The target is an aspartyl-phosphate phosphatase of the Spo0E family, from Bacillaceae.

Target sequence: MTTSLTSSTLGILEEKLEESIIELQEDIKKTVRSYGLTSTRTIGKSKKLDKYIFELQLIKQLKKNL

Starting antibody Fv, numbered sequentially along each chain: VH: EVQLVQSGAEVKKPGASVKVSCKASGYGSPDFFAHWVRQAPGQGLEWMGRIDPDDGETNYAQKFQGRVTMTRDTSISTAYMELSRLRSDDTAVYYCARLTLRYWGQGTLVTVSS VL: QSVLTQPPSVSEAPRQRVTISCSGSSSNIGDNYVHWYQQLPGKAPKLLIYYNNKRPAGVSDRFSGSKSGTSASLAISGLQSEDEADYYCAARDSSSEATVFGGGTKLTVL

All structures and binding outcomes here come from prediction rather than measurement.

Do VH S29Y, VH R50H and VL Y50E reduce predicted affinity relative to the template, the best design so far? Yes, they reduce it. VH Arg50 forms a salt bridge with target Asp27, which mostly neutral histidine is unlikely to preserve. VL Tyr50 grazes target Glu15, where glutamate could be repelled, while VH Ser29 has no steady contact. The variant cannot be placed reliably, so these explanations are inferences.

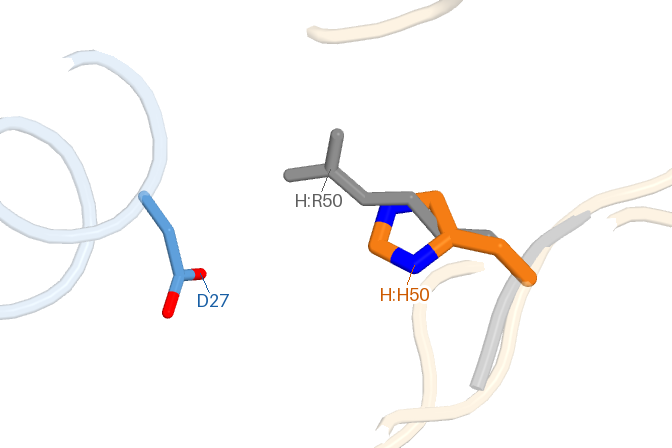
VH R50H near target Asp27, laid onto the template's pose, with the old side chain gray, the new orange and target residues blue. Each close-up shows one of several predicted models, with close polar atoms joined by dashes; the text follows the consensus of the predictions, so the two can differ.

How does the variant with VH R102Y and VL E97D compare with the template? It falls short in predicted affinity. VH Arg102 in CDR-H3 pairs with target Glu15 and Glu19, and tyrosine lacks its charge. VL Glu97 pairs with target Arg33, which the shorter aspartate may not reach. Without a dependable pose, neither explanation can be checked.

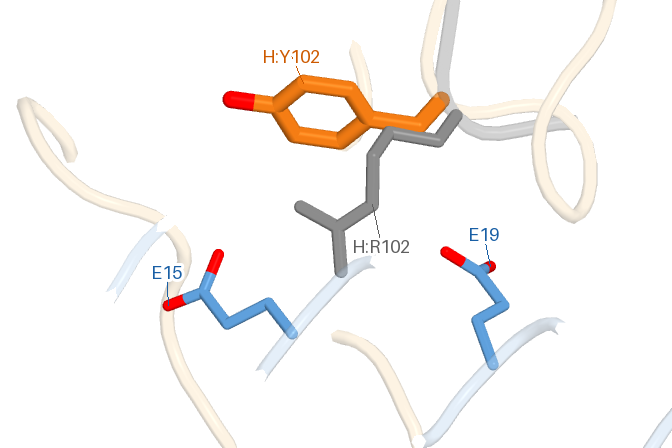
VH R102Y near target Glu15 and Glu19, laid onto the template's pose.

Is complex formation favoured or disfavoured by VH P30V, VH T100F and VL P56I? Disfavoured, the prediction says. Both prolines make only glancing contact, though they may shape their loops. VH Thr100 hydrogen-bonds to target Glu19, and phenylalanine replaces its hydroxyl with a bulky ring. The variant's position on the target is uncertain.

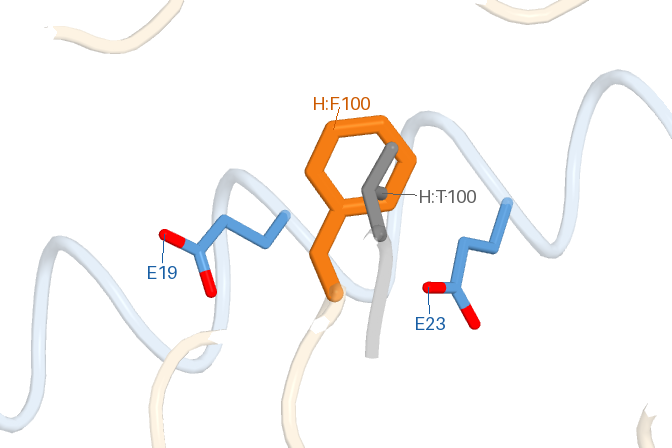
VH T100F with target Glu19 and Glu23.

Do VH R50N and VH T100N weaken predicted binding? Yes, they weaken it. Asparagine can donate hydrogen bonds, but cannot replace the charge of VH Arg50 at target Asp27, and may fit Glu19 less well than threonine. Again no reliable pose emerges to tell the effects apart.

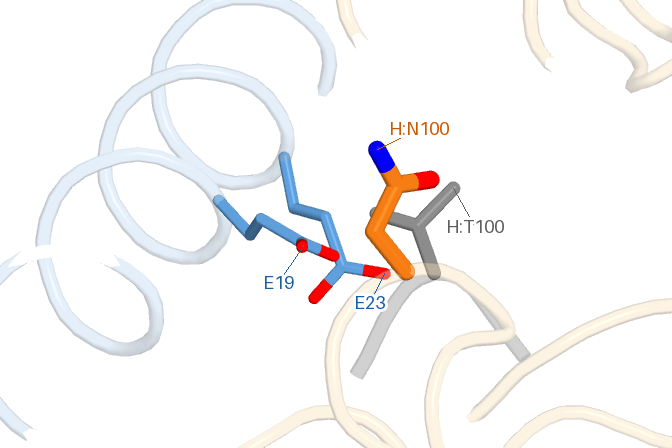
VH T100N with target Glu19 and Glu23.

How does the variant with VH F33N and VH N59S compare? It far outperforms the template in predicted affinity. In CDR-H1, VH Phe33 merely rests against target Glu23 and Asp27, whereas Asn33 hydrogen-bonds to both. An amide plausibly suits these carboxylates better than a nonpolar ring. VH Ser59 also settles against target Lys30, which asparagine only brushes, so the credit cannot be divided. Both substitutions enter the template.

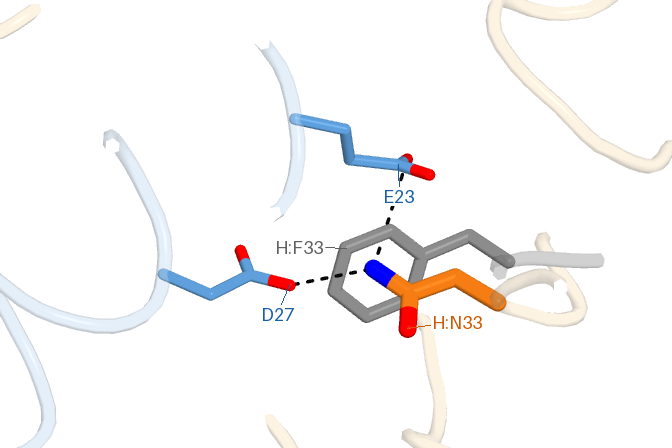
VH F33N with target Glu23 and Asp27.

Do VH D55E and VL R92N favour or disfavour the complex? They strongly disfavour it in the prediction. In the template, VH Asp55 pairs with target Lys45 and lies against Arg41, while VL Arg92 pairs with target Asp27. One substitution lengthens an acid and the other removes a charge. Either could upset these pairings, but the variant has no trustworthy pose.

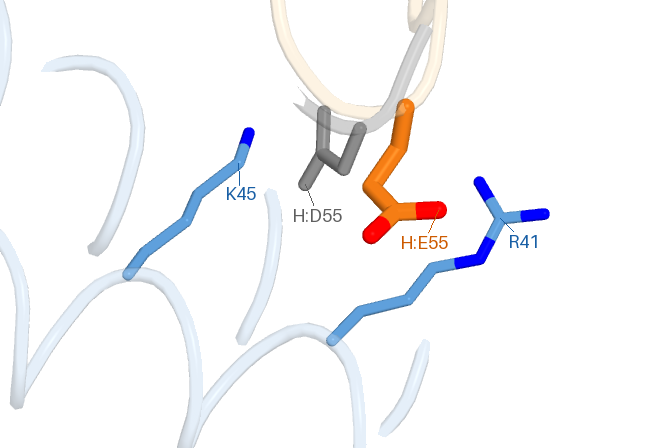
VH D55E with target Arg41 and Lys45.

Do VH E57W and VH Y103E lower predicted affinity? Yes, they lower it. VH Glu57 in CDR-H2 forms salt bridges with target Lys30 and Lys45 and a hydrogen bond to Thr31. Tryptophan keeps only the packing against Arg41. VH Glu103 trades tyrosine's hydrogen bond and packing at target Lys16 for a salt bridge, which apparently does not compensate.

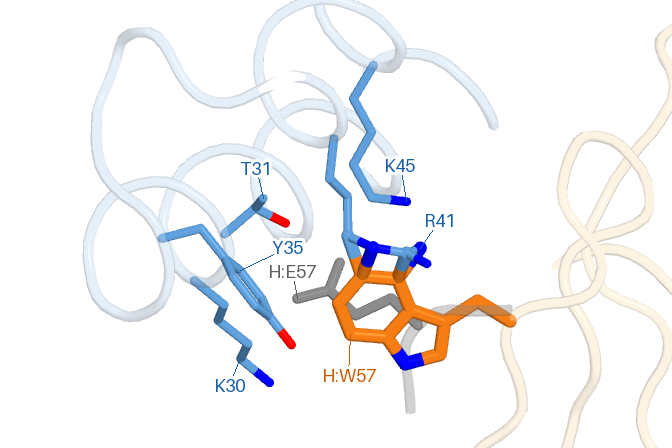
VH E57W with target Lys30, Thr31, Tyr35, Arg41 and Lys45.

Where does the variant with VH E57D and VL Y50R stand? It surpasses the template in predicted binding. VH Asp57 gives up the hydrogen bond to target Thr31 but forms salt bridges with Arg41 as well as Lys30 and Lys45. At the framework position VL 50, tyrosine's hydrogen bond to target Glu15 gives way to arginine's salt bridges with Glu15, Glu18 and Glu19. Each faces a patch of opposite charge, so either may contribute, even though VL Arg92 loses its bridge to target Asp27. Both are carried forward.

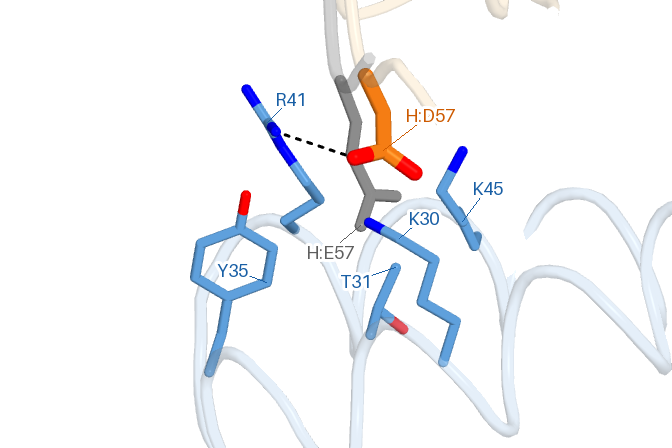
VH E57D with target Lys30, Thr31, Tyr35, Arg41 and Lys45.

Is complex formation helped or hindered by VH R50K? Neither, as the prediction is about the same. Lysine keeps arginine's salt bridge to target Asp27, adds one to Glu23 and avoids the like charge of Lys30. Positive charge seems to matter more here than which residue supplies it. The template keeps arginine.

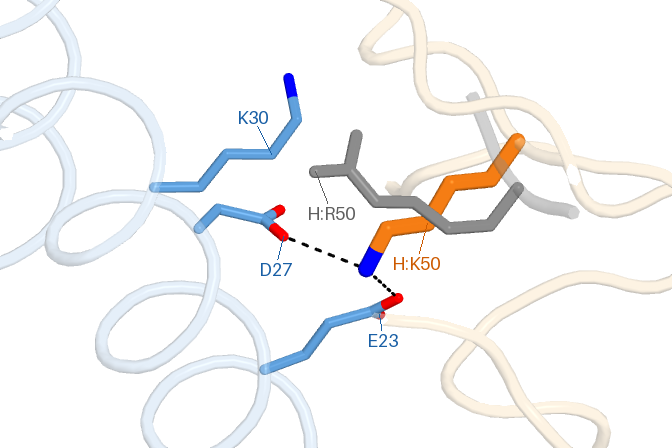
VH R50K with target Glu23, Asp27 and Lys30.

Does VH D31T reduce predicted affinity? No, it raises it. VH Asp31 in CDR-H1 hardly reaches target Tyr52. Threonine hydrogen-bonds to it, and backbone hydrogen bonds link the new residue to target Ser20 and Tyr52. Neighbouring VH Phe32 now rests on target Lys16 and Ser20, suggesting that a neutral residue lets the loop sit closer. The substitution joins the template.

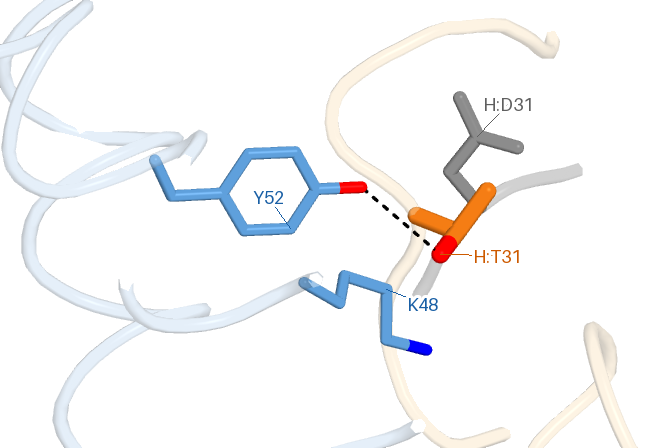
VH D31T with target Lys48 and Tyr52.

How does the variant with VH L99Q, VL S94D and VL E97F compare? It is predicted to bind better than the template. VH Leu99 and VL Ser94 have no steady contacts at this stage, whereas VH Gln99 hydrogen-bonds to target Glu19 and VL Asp94 pairs with target Lys29. Also in CDR-L3, VL Phe97 exchanges glutamate's salt bridge to target Arg33 for packing against Lys29, Lys30 and Arg33, whose long side chains can support an aromatic ring. All three are kept, with their separate contributions unknown.

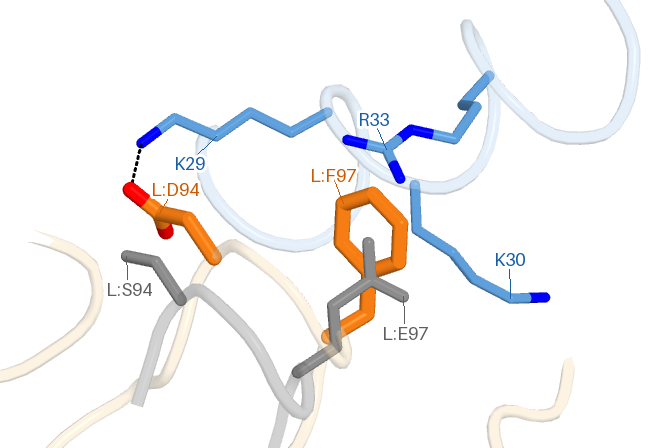
VL E97F and VL S94D with target Lys29, Lys30 and Arg33.

Is the complex favoured or disfavoured by VH D52G? It is predicted to be strongly disfavoured. VH Asp52 sits near the like charge of target Asp27, but also pairs with Lys45 and Lys48. Glycine removes repulsion and attraction alike, and VH Thr31 loses its backbone hydrogen bonds to the target. The salt bridges seem to outweigh the repulsion, though glycine may also loosen CDR-H2.

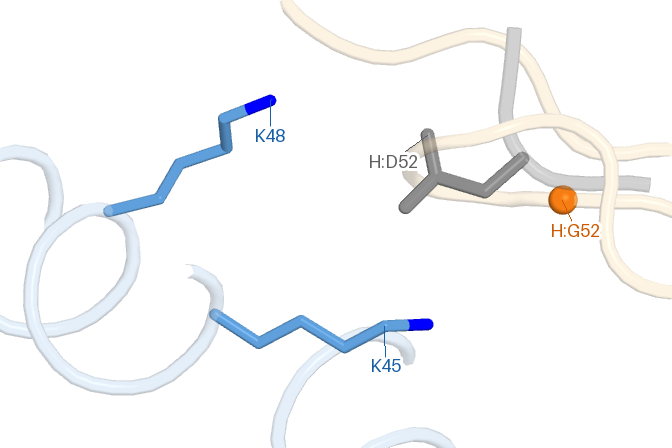
VH D52G with target Lys45 and Lys48.

Do VH D54A and VH D57S weaken predicted binding? Yes, greatly. The aspartates pair with the target's basic patch, VH Asp54 with Lys48 and VH Asp57 with Arg41 and Lys45. Neither replacement holds a steady contact, and the binder shifts on the target. Together these acids probably anchor CDR-H2.

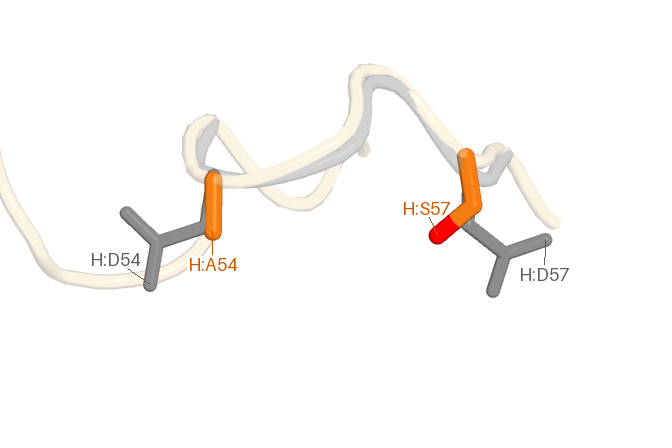
VH D57S and VH D54A, with the old binder laid onto the new pose and no target residue close enough to draw.

How does the variant with VH F32R and VH R102Q fare against the template? Its predicted affinity is lower. VH Phe32 lies across target Lys16, Glu19 and Ser20, while arginine keeps only Ser20. VH Gln102 scarcely meets target Glu19, losing arginine's salt bridges to it and Glu15. VH Pro30 loses packing too, so both surface fit and charge pairing may suffer.

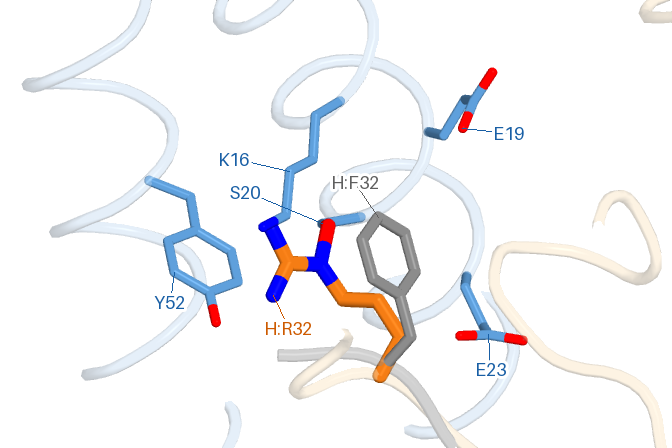
VH F32R with target Lys16, Glu19, Ser20, Glu23 and Tyr52.

Do VH D54Q and VH Q99F favour or disfavour complex formation? They disfavour it by a wide predicted margin. VH Gln54 still touches target Lys48, but without aspartate's salt bridge. VH Phe99 leans on target Lys16 in place of glutamine's hydrogen bond to Glu19, and VH Pro30 again loses packing. Touching the target is apparently a poor replacement for these polar pairings.

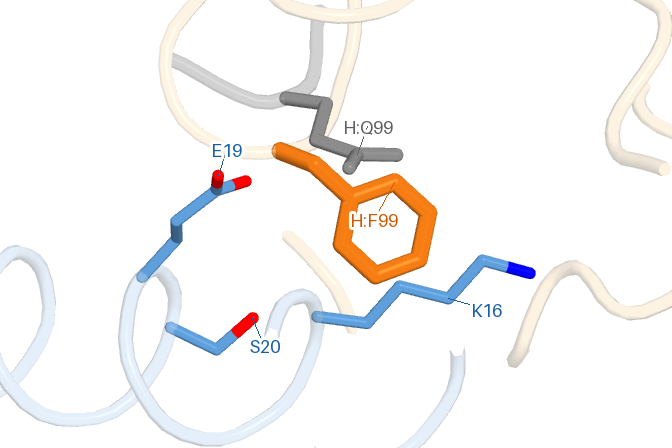
VH Q99F with target Lys16, Glu19 and Ser20.

The best design carries VH D31T, F33N, E57D, N59S and L99Q with VL Y50R, S94D and E97F. Its interface is confidently modelled, and it is predicted to bind far better than the starting antibody.

Final sequence: VH: EVQLVQSGAEVKKPGASVKVSCKASGYGSPTFNAHWVRQAPGQGLEWMGRIDPDDGDTSYAQKFQGRVTMTRDTSISTAYMELSRLRSDDTAVYYCARQTLRYWGQGTLVTVSS VL: QSVLTQPPSVSEAPRQRVTISCSGSSSNIGDNYVHWYQQLPGKAPKLLIRYNNKRPAGVSDRFSGSKSGTSASLAISGLQSEDEADYYCAARDDSSFATVFGGGTKLTVL

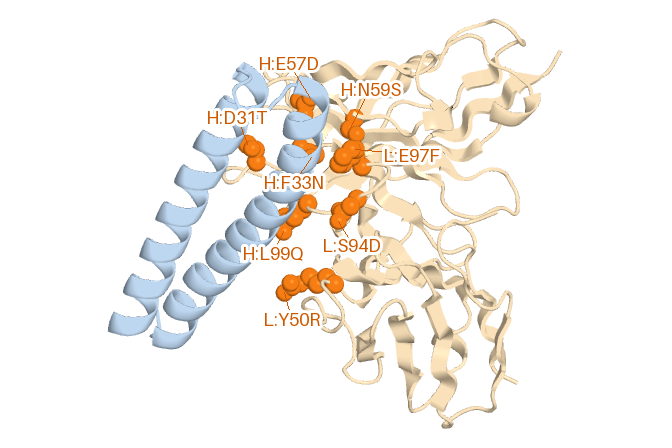
The final complex, target pale blue and binder pale orange, with side chains that differ from the start as orange spheres.

Overall, the predictions favour matching the target's charged helical surface patch by patch. Its acids call for positive side chains at VH 102 and VL 50, facing Glu15 and Glu19, and arginine or lysine at VH 50, facing Asp27. Neutral hydrogen-bonding residues suit VH 31, 33 and 99. The target's Arg41, Lys45 and Lys48 call for aspartates at VH 52, 54, 55 and 57, and its Lys29 for one at VL 94. Phenylalanine fits at VH 32 and VL 97, where it lies along long target side chains.

The predictions argue against stripping charge from CDR-H2 or VH 102, and against replacing polar partners with bulky rings at VH 57, 99 or 100. Only the preferences at VH 31, 50 and 52 are tested by single substitutions, so the rest are inferred from combinations.